Side-chain replacements in a minibinder against a bacterial DUF2267 domain-containing protein

A binder for this site has to cover nonpolar side chains on several helices while accommodating the charged groups and backbone polar atoms among them. Burying nonpolar surface is generally favorable, but burying a polar group without a partner costs energy. The target is a bacterial DUF2267 domain-containing protein, and the binder is a 93-residue minibinder. All structures and binding effects described here are computed, and none has been measured.

Target sequence: MPFPSEYQRATDHFCAFLTEVRDRCGYGSSHQAYTTVQGVFQVFRCRLSLADAIRFAGALPVGMRALFIADWDPDEERLPFIDHAQMNCEVSQLRSEHNFSTRTAIEEVATCLWLHVDREKLEAVLAKLPTAAADFWSPV

Starting binder sequence: SKKEKERLMMDNMFQIEHVLHNWLKSADSEEEQKEVIELINIVQAAFKNPKLREEAVKIVNAIMKKDKKFPGYYLDIEDGMPVIKYREEGEEQ

The starting binder engages the target through two helices. On the first, Phe14 lies in a largely nonpolar patch of the target, with Arg7 and Asp11 making polar contacts to one side and His21 and Leu24 resting on the other. The second helix runs from target Leu50 along the loop containing target Ala70 to Asp75. Replacements always refer to the binder. Each round is compared with the baseline, the best design up to that point.

Round 1 makes Leu24Phe + Ile40Val, and predicted binding is greatly reduced. On the first helix, Phe24 keeps the leucine's contact with target Ile54 and reaches target Ile69, which the shorter Val40 on the second helix still touches. Binder His21 loses its contact with target Ala57. The larger ring may disturb its neighbors, or valine may fill the space less well, but the contacts do not clearly account for so large a loss.

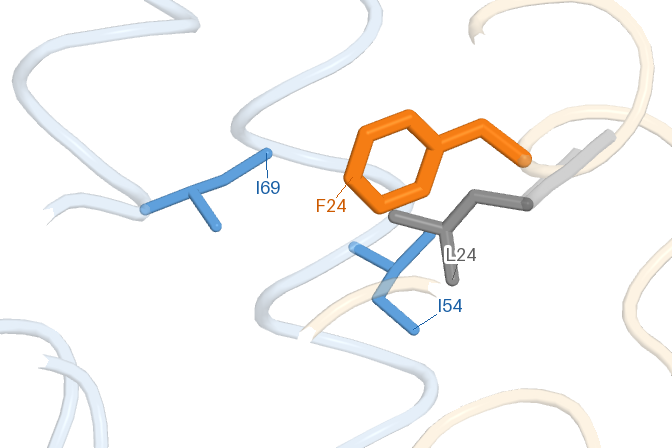
Leu24Phe beside target Ile54 and Ile69, with the old side chain gray, the new one orange and target residues blue. In every panel, a dashed line is a polar contact in that particular model; the description keeps to bonds found in a majority of the models.

Round 2 introduces His21Tyr, which is predicted to be helpful. Histidine rests against target Ala57 and Arg65. Tyrosine keeps those contacts, adds target Gly58 and hydrogen bonds to the backbone of target Ile54 and Gly58. Glycine leaves the neighboring backbone accessible, and the longer, hydroxyl-tipped ring appears well suited to reach it. The gain comes despite a lost salt bridge between binder Lys48 and target Asp71, and Tyr21 joins the baseline.

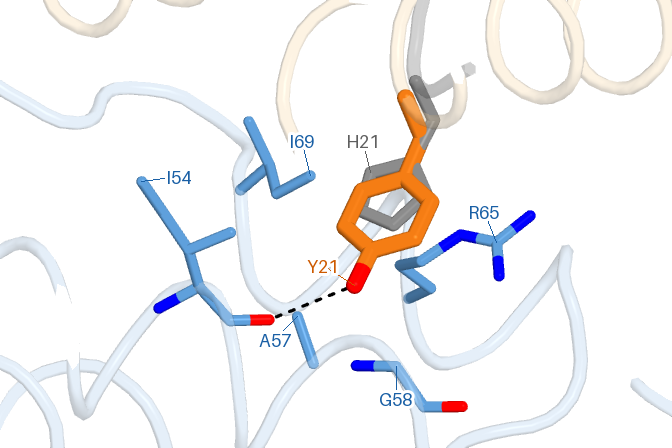
His21Tyr with target Ile54, Ala57, Gly58, Arg65 and Ile69.

With Asn41Leu in round 3, predicted binding is essentially unchanged. This second-helix asparagine hydrogen bonds to the backbone of target Asp71 and Trp72, whereas leucine lies against target Ile69, Ala70 and Asp71. The new packing plausibly offsets the lost hydrogen bonds. The baseline keeps Asn41.

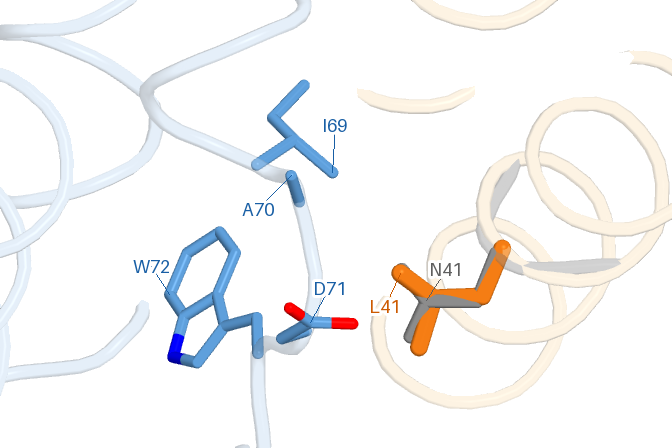
Asn41Leu with target Ile69, Ala70, Asp71 and Trp72.

Round 4 combines Met10Ile + Phe14Gly + Glu30Gln + Gln33Leu and is predicted to be very harmful. Binder Phe14 fills the space among target Ala10, Thr11, Phe14, Val62, Gly63 and Ala66, while glycine only grazes target Tyr7 and Val62. Ile10 still meets target Thr11, but on the second helix Gln30 and Leu33 have only marginal contact around target Leu50 and Ile54. Emptying the nonpolar patch with a residue that also destabilizes helices is a likely cause, although it is not tested alone.

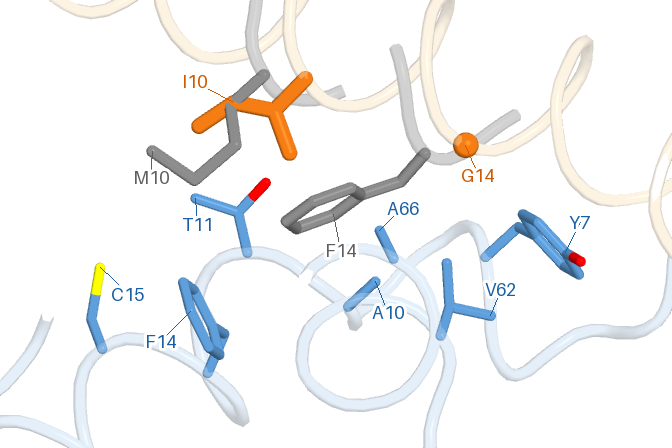
Phe14Gly and Met10Ile with target Tyr7, Ala10, Thr11, Phe14, Cys15, Val62 and Ala66.

In round 5, Asn41Tyr reduces predicted binding. Tyrosine gives up the asparagine's backbone hydrogen bonds and only brushes target Asp71. Binder Gln44 also loses its hydrogen bond to the backbone of target Ala66, although the Lys48 salt bridge returns. Unlike leucine, the large ring seems unable to settle against the loop and compensate for the polar contacts it removes.

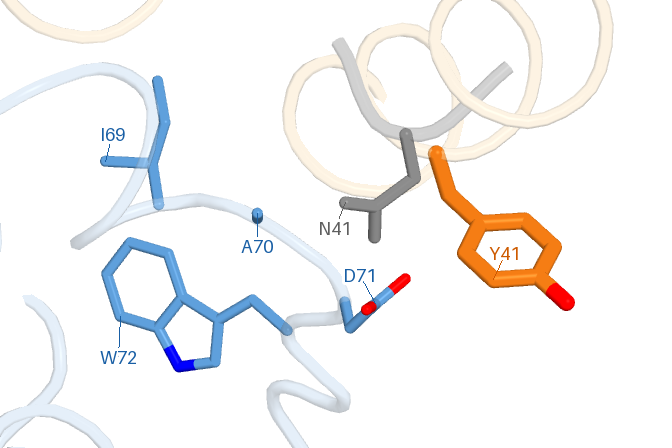
Asn41Tyr beside target Ile69, Ala70, Asp71 and Trp72.

Round 6 makes Asp11Tyr + Glu30Gln + Lys34Arg + Asn41Leu, a set predicted to be harmful. Tyr11 trades a hydrogen bond to target Thr11 for contact with target Tyr7 and Gln8. Gln30 stays on target Leu50, while Arg34 keeps the salt bridge to target Asp75 but loses the lysine's contact with Leu50. Leu41 again replaces backbone hydrogen bonds with packing. Since that replacement is harmless alone, the loss probably involves the others or their combination.

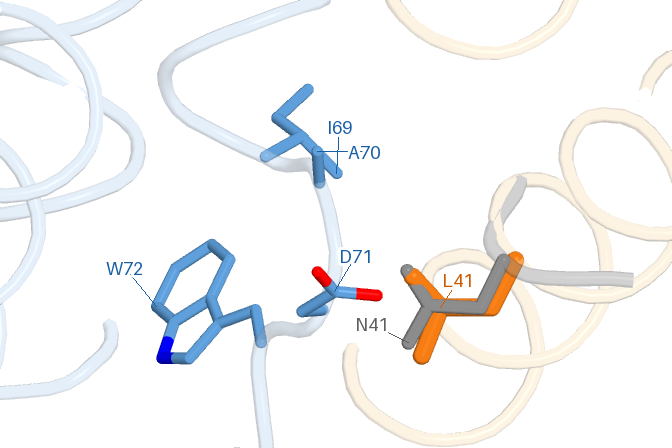
Asn41Leu with target Ile69, Ala70, Asp71 and Trp72.

Tyr86Glu, in round 7, is predicted to be harmless. The tyrosine sits on the binder's second strand and makes only glancing contact with target Met1, and glutamate has no persistent partner on the target. The position appears too peripheral to matter much, and the baseline stays as it is.

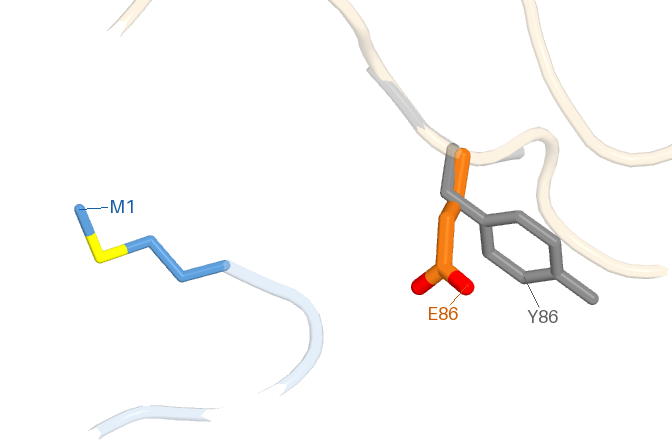
Tyr86Glu near target Met1.

Round 8 tests Tyr21Glu, and predicted binding is sharply reduced. Glutamate forms a salt bridge with target Arg65 and touches target Ile69, but it forfeits the hydrogen bonds to the backbone of Ile54 and Gly58 and the ring's cover of Ala57 and Gly58. A charged carboxylate is costly to desolvate and cannot donate a hydrogen bond. Pairing with the nearby arginine thus seems a poor substitute for filling this spot.

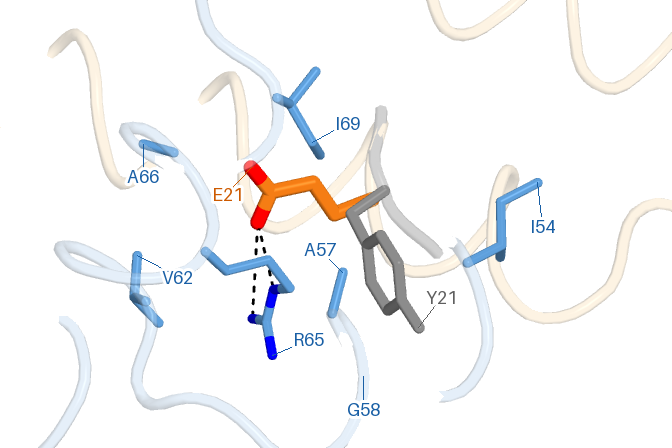
Tyr21Glu with target Ile54, Ala57, Gly58, Arg65 and Ile69.

In round 9, Glu17Thr + Gln44Pro is predicted to be harmful. On the first helix, Thr17 keeps contact with target Ala66 and adds target Ile69. On the second, Pro44 loses both the glutamine's hydrogen bond to the Ala66 backbone and its contact with target Ala70. Proline lacks the backbone NH that a helix needs, so distortion may compound the lost contacts, though threonine could also contribute.

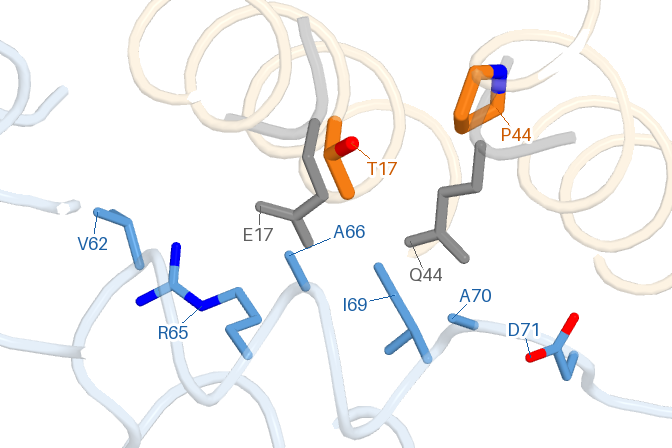
Glu17Thr and Gln44Pro with target Arg65, Ala66, Ile69, Ala70 and Asp71.

Round 10 brings together Tyr21Trp + Glu30Asp + Ile37Pro + Ile40Phe, and predicted binding is much reduced. Trp21 covers roughly the same surface as tyrosine but makes neither backbone hydrogen bond. Asp30 remains on target Leu50, Pro37 retains target Trp72 but loses Pro74, and Phe40 spreads from target Ile69 onto Ala66 and Ala70. Binder Gln44 loses its hydrogen bond to the target backbone. The missing hydrogen bonds, a mid-helix proline and crowding at position 40 are all plausible causes that this round cannot separate.

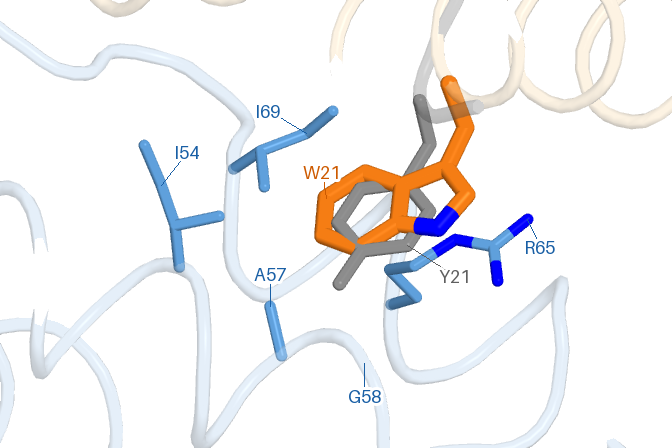
Tyr21Trp with target Ile54, Ala57, Gly58, Arg65 and Ile69.

Round 11 pairs Gln15Ala + Gln44Arg, and predicted binding is improved. Ala15, on the first helix, preserves contact with target Tyr7 using a small, helix-favoring side chain. Arg44 stays against target Ala70 and exchanges the hydrogen bond to the Ala66 backbone for one to target Tyr34. Binder Tyr21 gains contact with target Ile69, and Lys48 pairs again with target Asp71. The longer reach at position 44 is a reasonable explanation, though neither replacement is isolated. Both enter the baseline.

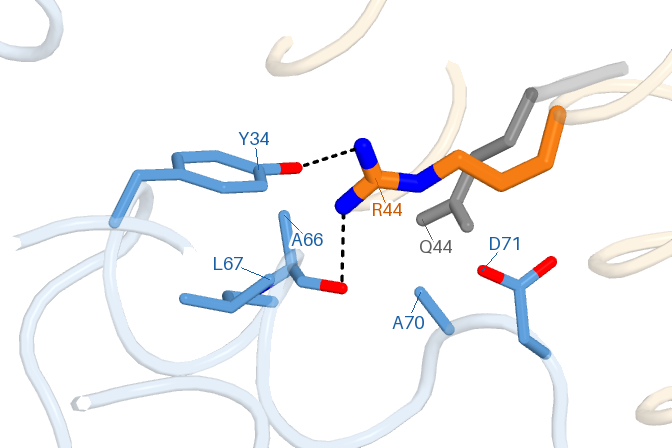
Gln44Arg with target Tyr34, Ala66, Leu67, Ala70 and Asp71.

Round 12 makes Asp11Glu + Asn12Pro + Leu24Thr + Arg44Thr, which is predicted to be strongly harmful. Glu11 loses the hydrogen bond to target Thr11 and only skims the surface around it. Position 12 has no lasting target contact before or after, but proline there may disrupt the first helix. Thr24 still touches target Ile54, while Thr44 no longer reaches target Tyr34 or Ala70. Binder Glu38 also comes close to target Asp75, a like charge. Any of these may contribute, and a new hydrogen bond from binder His18 to target Tyr7 does not make up for them.

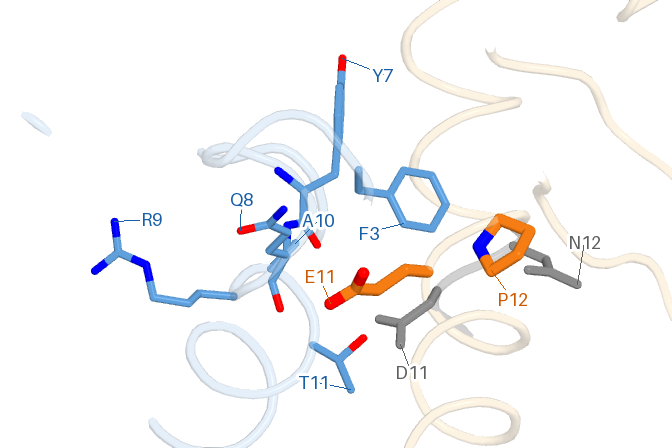
Asp11Glu and Asn12Pro with target Phe3, Tyr7, Gln8 and Thr11.

Round 13 takes Asp11Glu alone and leaves predicted binding about unchanged. The longer side chain exchanges the hydrogen bond to target Thr11 for contact with target Tyr7 and Gln8, and binder His18 loses a hydrogen bond to target Arg65. The Thr11 bond therefore looks dispensable, and this replacement by itself does not explain the previous round's loss. Asp11 stays in the baseline.

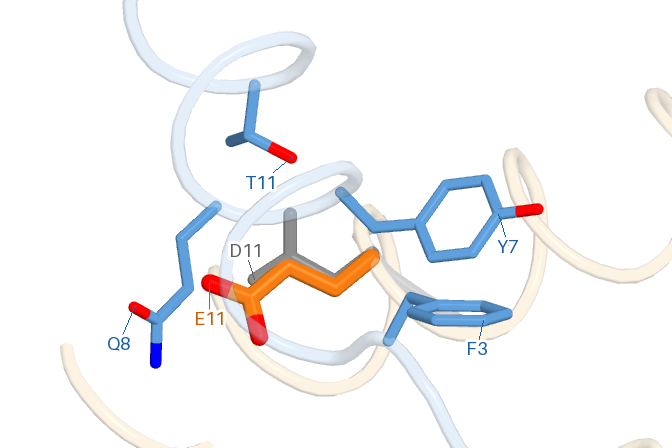
Asp11Glu beside target Phe3, Tyr7, Gln8 and Thr11.

Ile16Thr, in round 14, is predicted to be harmless. Although the position is on the first helix, neither side chain makes sustained contact with the target. A hydrogen bond appears between binder His18 and target Tyr7 without evident benefit, and the replacement is not retained.

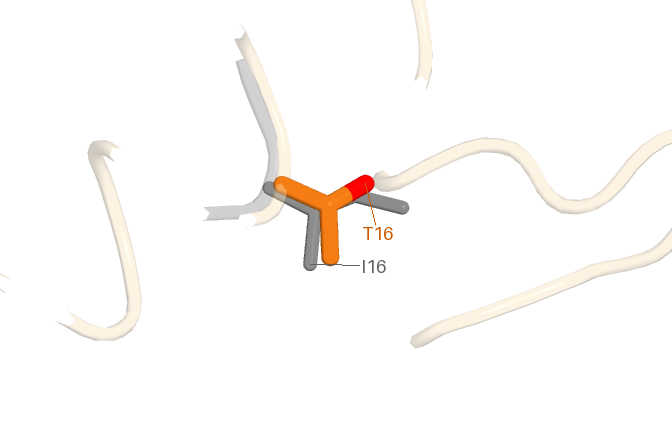
Ile16Thr, with no target residue close enough to be drawn.

Round 15 combines Arg7Ser + Glu17Lys, and predicted binding is greatly reduced. In the baseline, Arg7 touches target Thr11 and forms a salt bridge with target Asp12, while Glu17 lies against target Ala66. The variant cannot be placed reliably on the target, so its contacts are unknown. Serine is probably too short to replace arginine's contacts, and lysine puts a positive charge in the vicinity of target Arg65, but both explanations are conjecture.

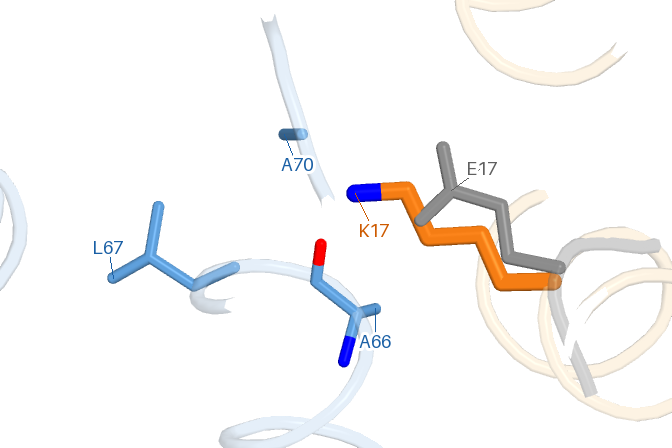
Glu17Lys, with the variant laid onto the baseline's pose, beside target Ala66, Leu67 and Ala70.

With Arg7His in round 16, predicted binding is effectively unchanged. Histidine keeps the contact with target Thr11 and makes a hydrogen bond to target Asp12 in place of the salt bridge. A polar side chain that reaches the aspartate seems sufficient, even without a full positive charge. The baseline keeps Arg7.

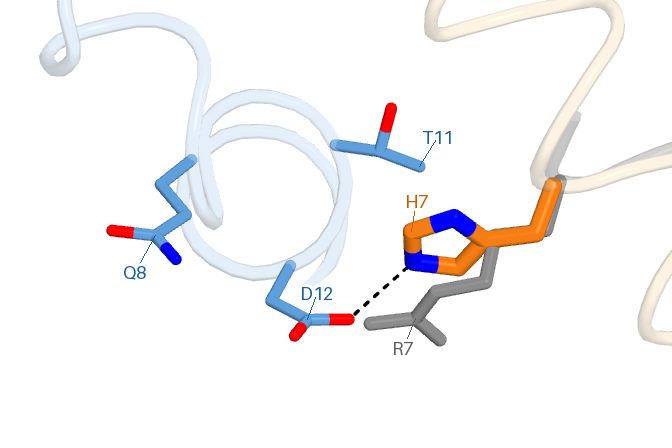
Arg7His with target Gln8, Thr11 and Asp12.

Round 17 makes Asp11Glu + Glu17Met + Arg44Tyr + Lys58Glu and is predicted to be helpful. Tyr44 keeps the hydrogen bond to target Tyr34, adds one to target Gln38, and lies against target Ala70 and Asp71. Met17 puts a nonpolar side chain on target Ala66 in place of a charged one. Glu11 trades its predecessor's hydrogen bond for packing against target Tyr7, Gln8 and Thr11, and position 58, on the third helix, remains away from the target. Elsewhere, binder Met10, His18 and Ile84 gain contacts with target Cys15, Pro2 and Met1, respectively, while His18 loses its bond to Arg65. Because Asp11Glu is harmless alone, Tyr44 and Met17 are the likeliest contributors, but neither is isolated. All four replacements are kept.

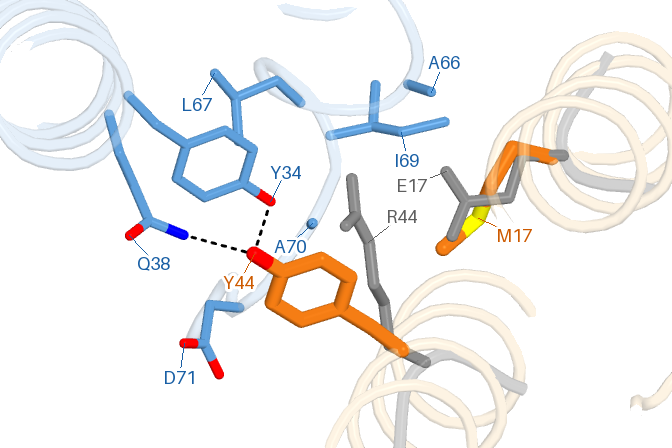
Arg44Tyr and Glu17Met with target Tyr34, Gln38, Ala66, Ile69, Ala70 and Asp71.

The round 17 design is the best overall, with a confidently modelled interface and predicted binding greatly improved over the start. It differs from the starting binder by Asp11Glu + Gln15Ala + Glu17Met + His21Tyr + Gln44Tyr + Lys58Glu.

Final binder sequence: SKKEKERLMMENMFAIMHVLYNWLKSADSEEEQKEVIELINIVYAAFKNPKLREEAVEIVNAIMKKDKKFPGYYLDIEDGMPVIKYREEGEEQ

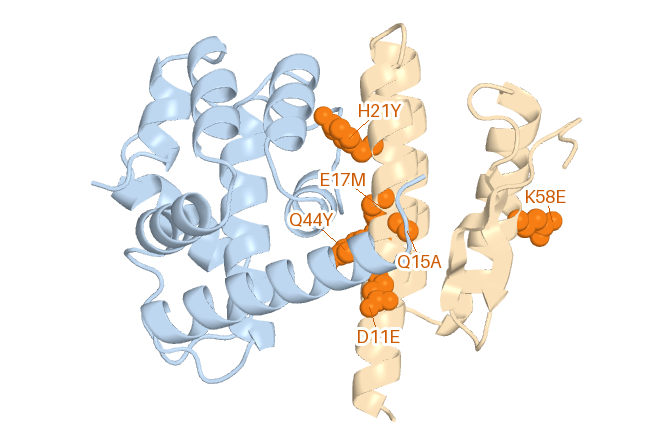
The whole final complex, with the target pale blue, the binder pale orange and the side chains that differ from the start shown as orange spheres.

The predictions favor a binder whose side chains combine close packing with hydrogen bonds at their tips. The clearest case is tyrosine at binder position 21, covering target Ala57 and Gly58 and bonding to the adjacent backbone. Evidence from combined replacements also favors a large nonpolar ring at 14, a long hydrogen-bonding side chain at 44 that reaches target Tyr34, with tyrosine in the best design, and methionine at 17 over target Ala66. Leu24, Ile37 and Ile40 supply aliphatic contacts with target Ile54, Trp72 and Ile69, respectively, and no design that alters them is predicted to do as well as its baseline.

There is more latitude at binder position 7, which accepts arginine or histidine opposite target Asp12, at 11, which accepts aspartate or glutamate, and at 41, which accepts asparagine or leucine. Positions 16 and 86 tolerate the polar replacements tried. The predictions argue against glutamate at 21 and tyrosine at 41. Less directly, they also argue against glycine at 14, proline within either interface helix, a short side chain at 44, and serine at 7 together with lysine at 17.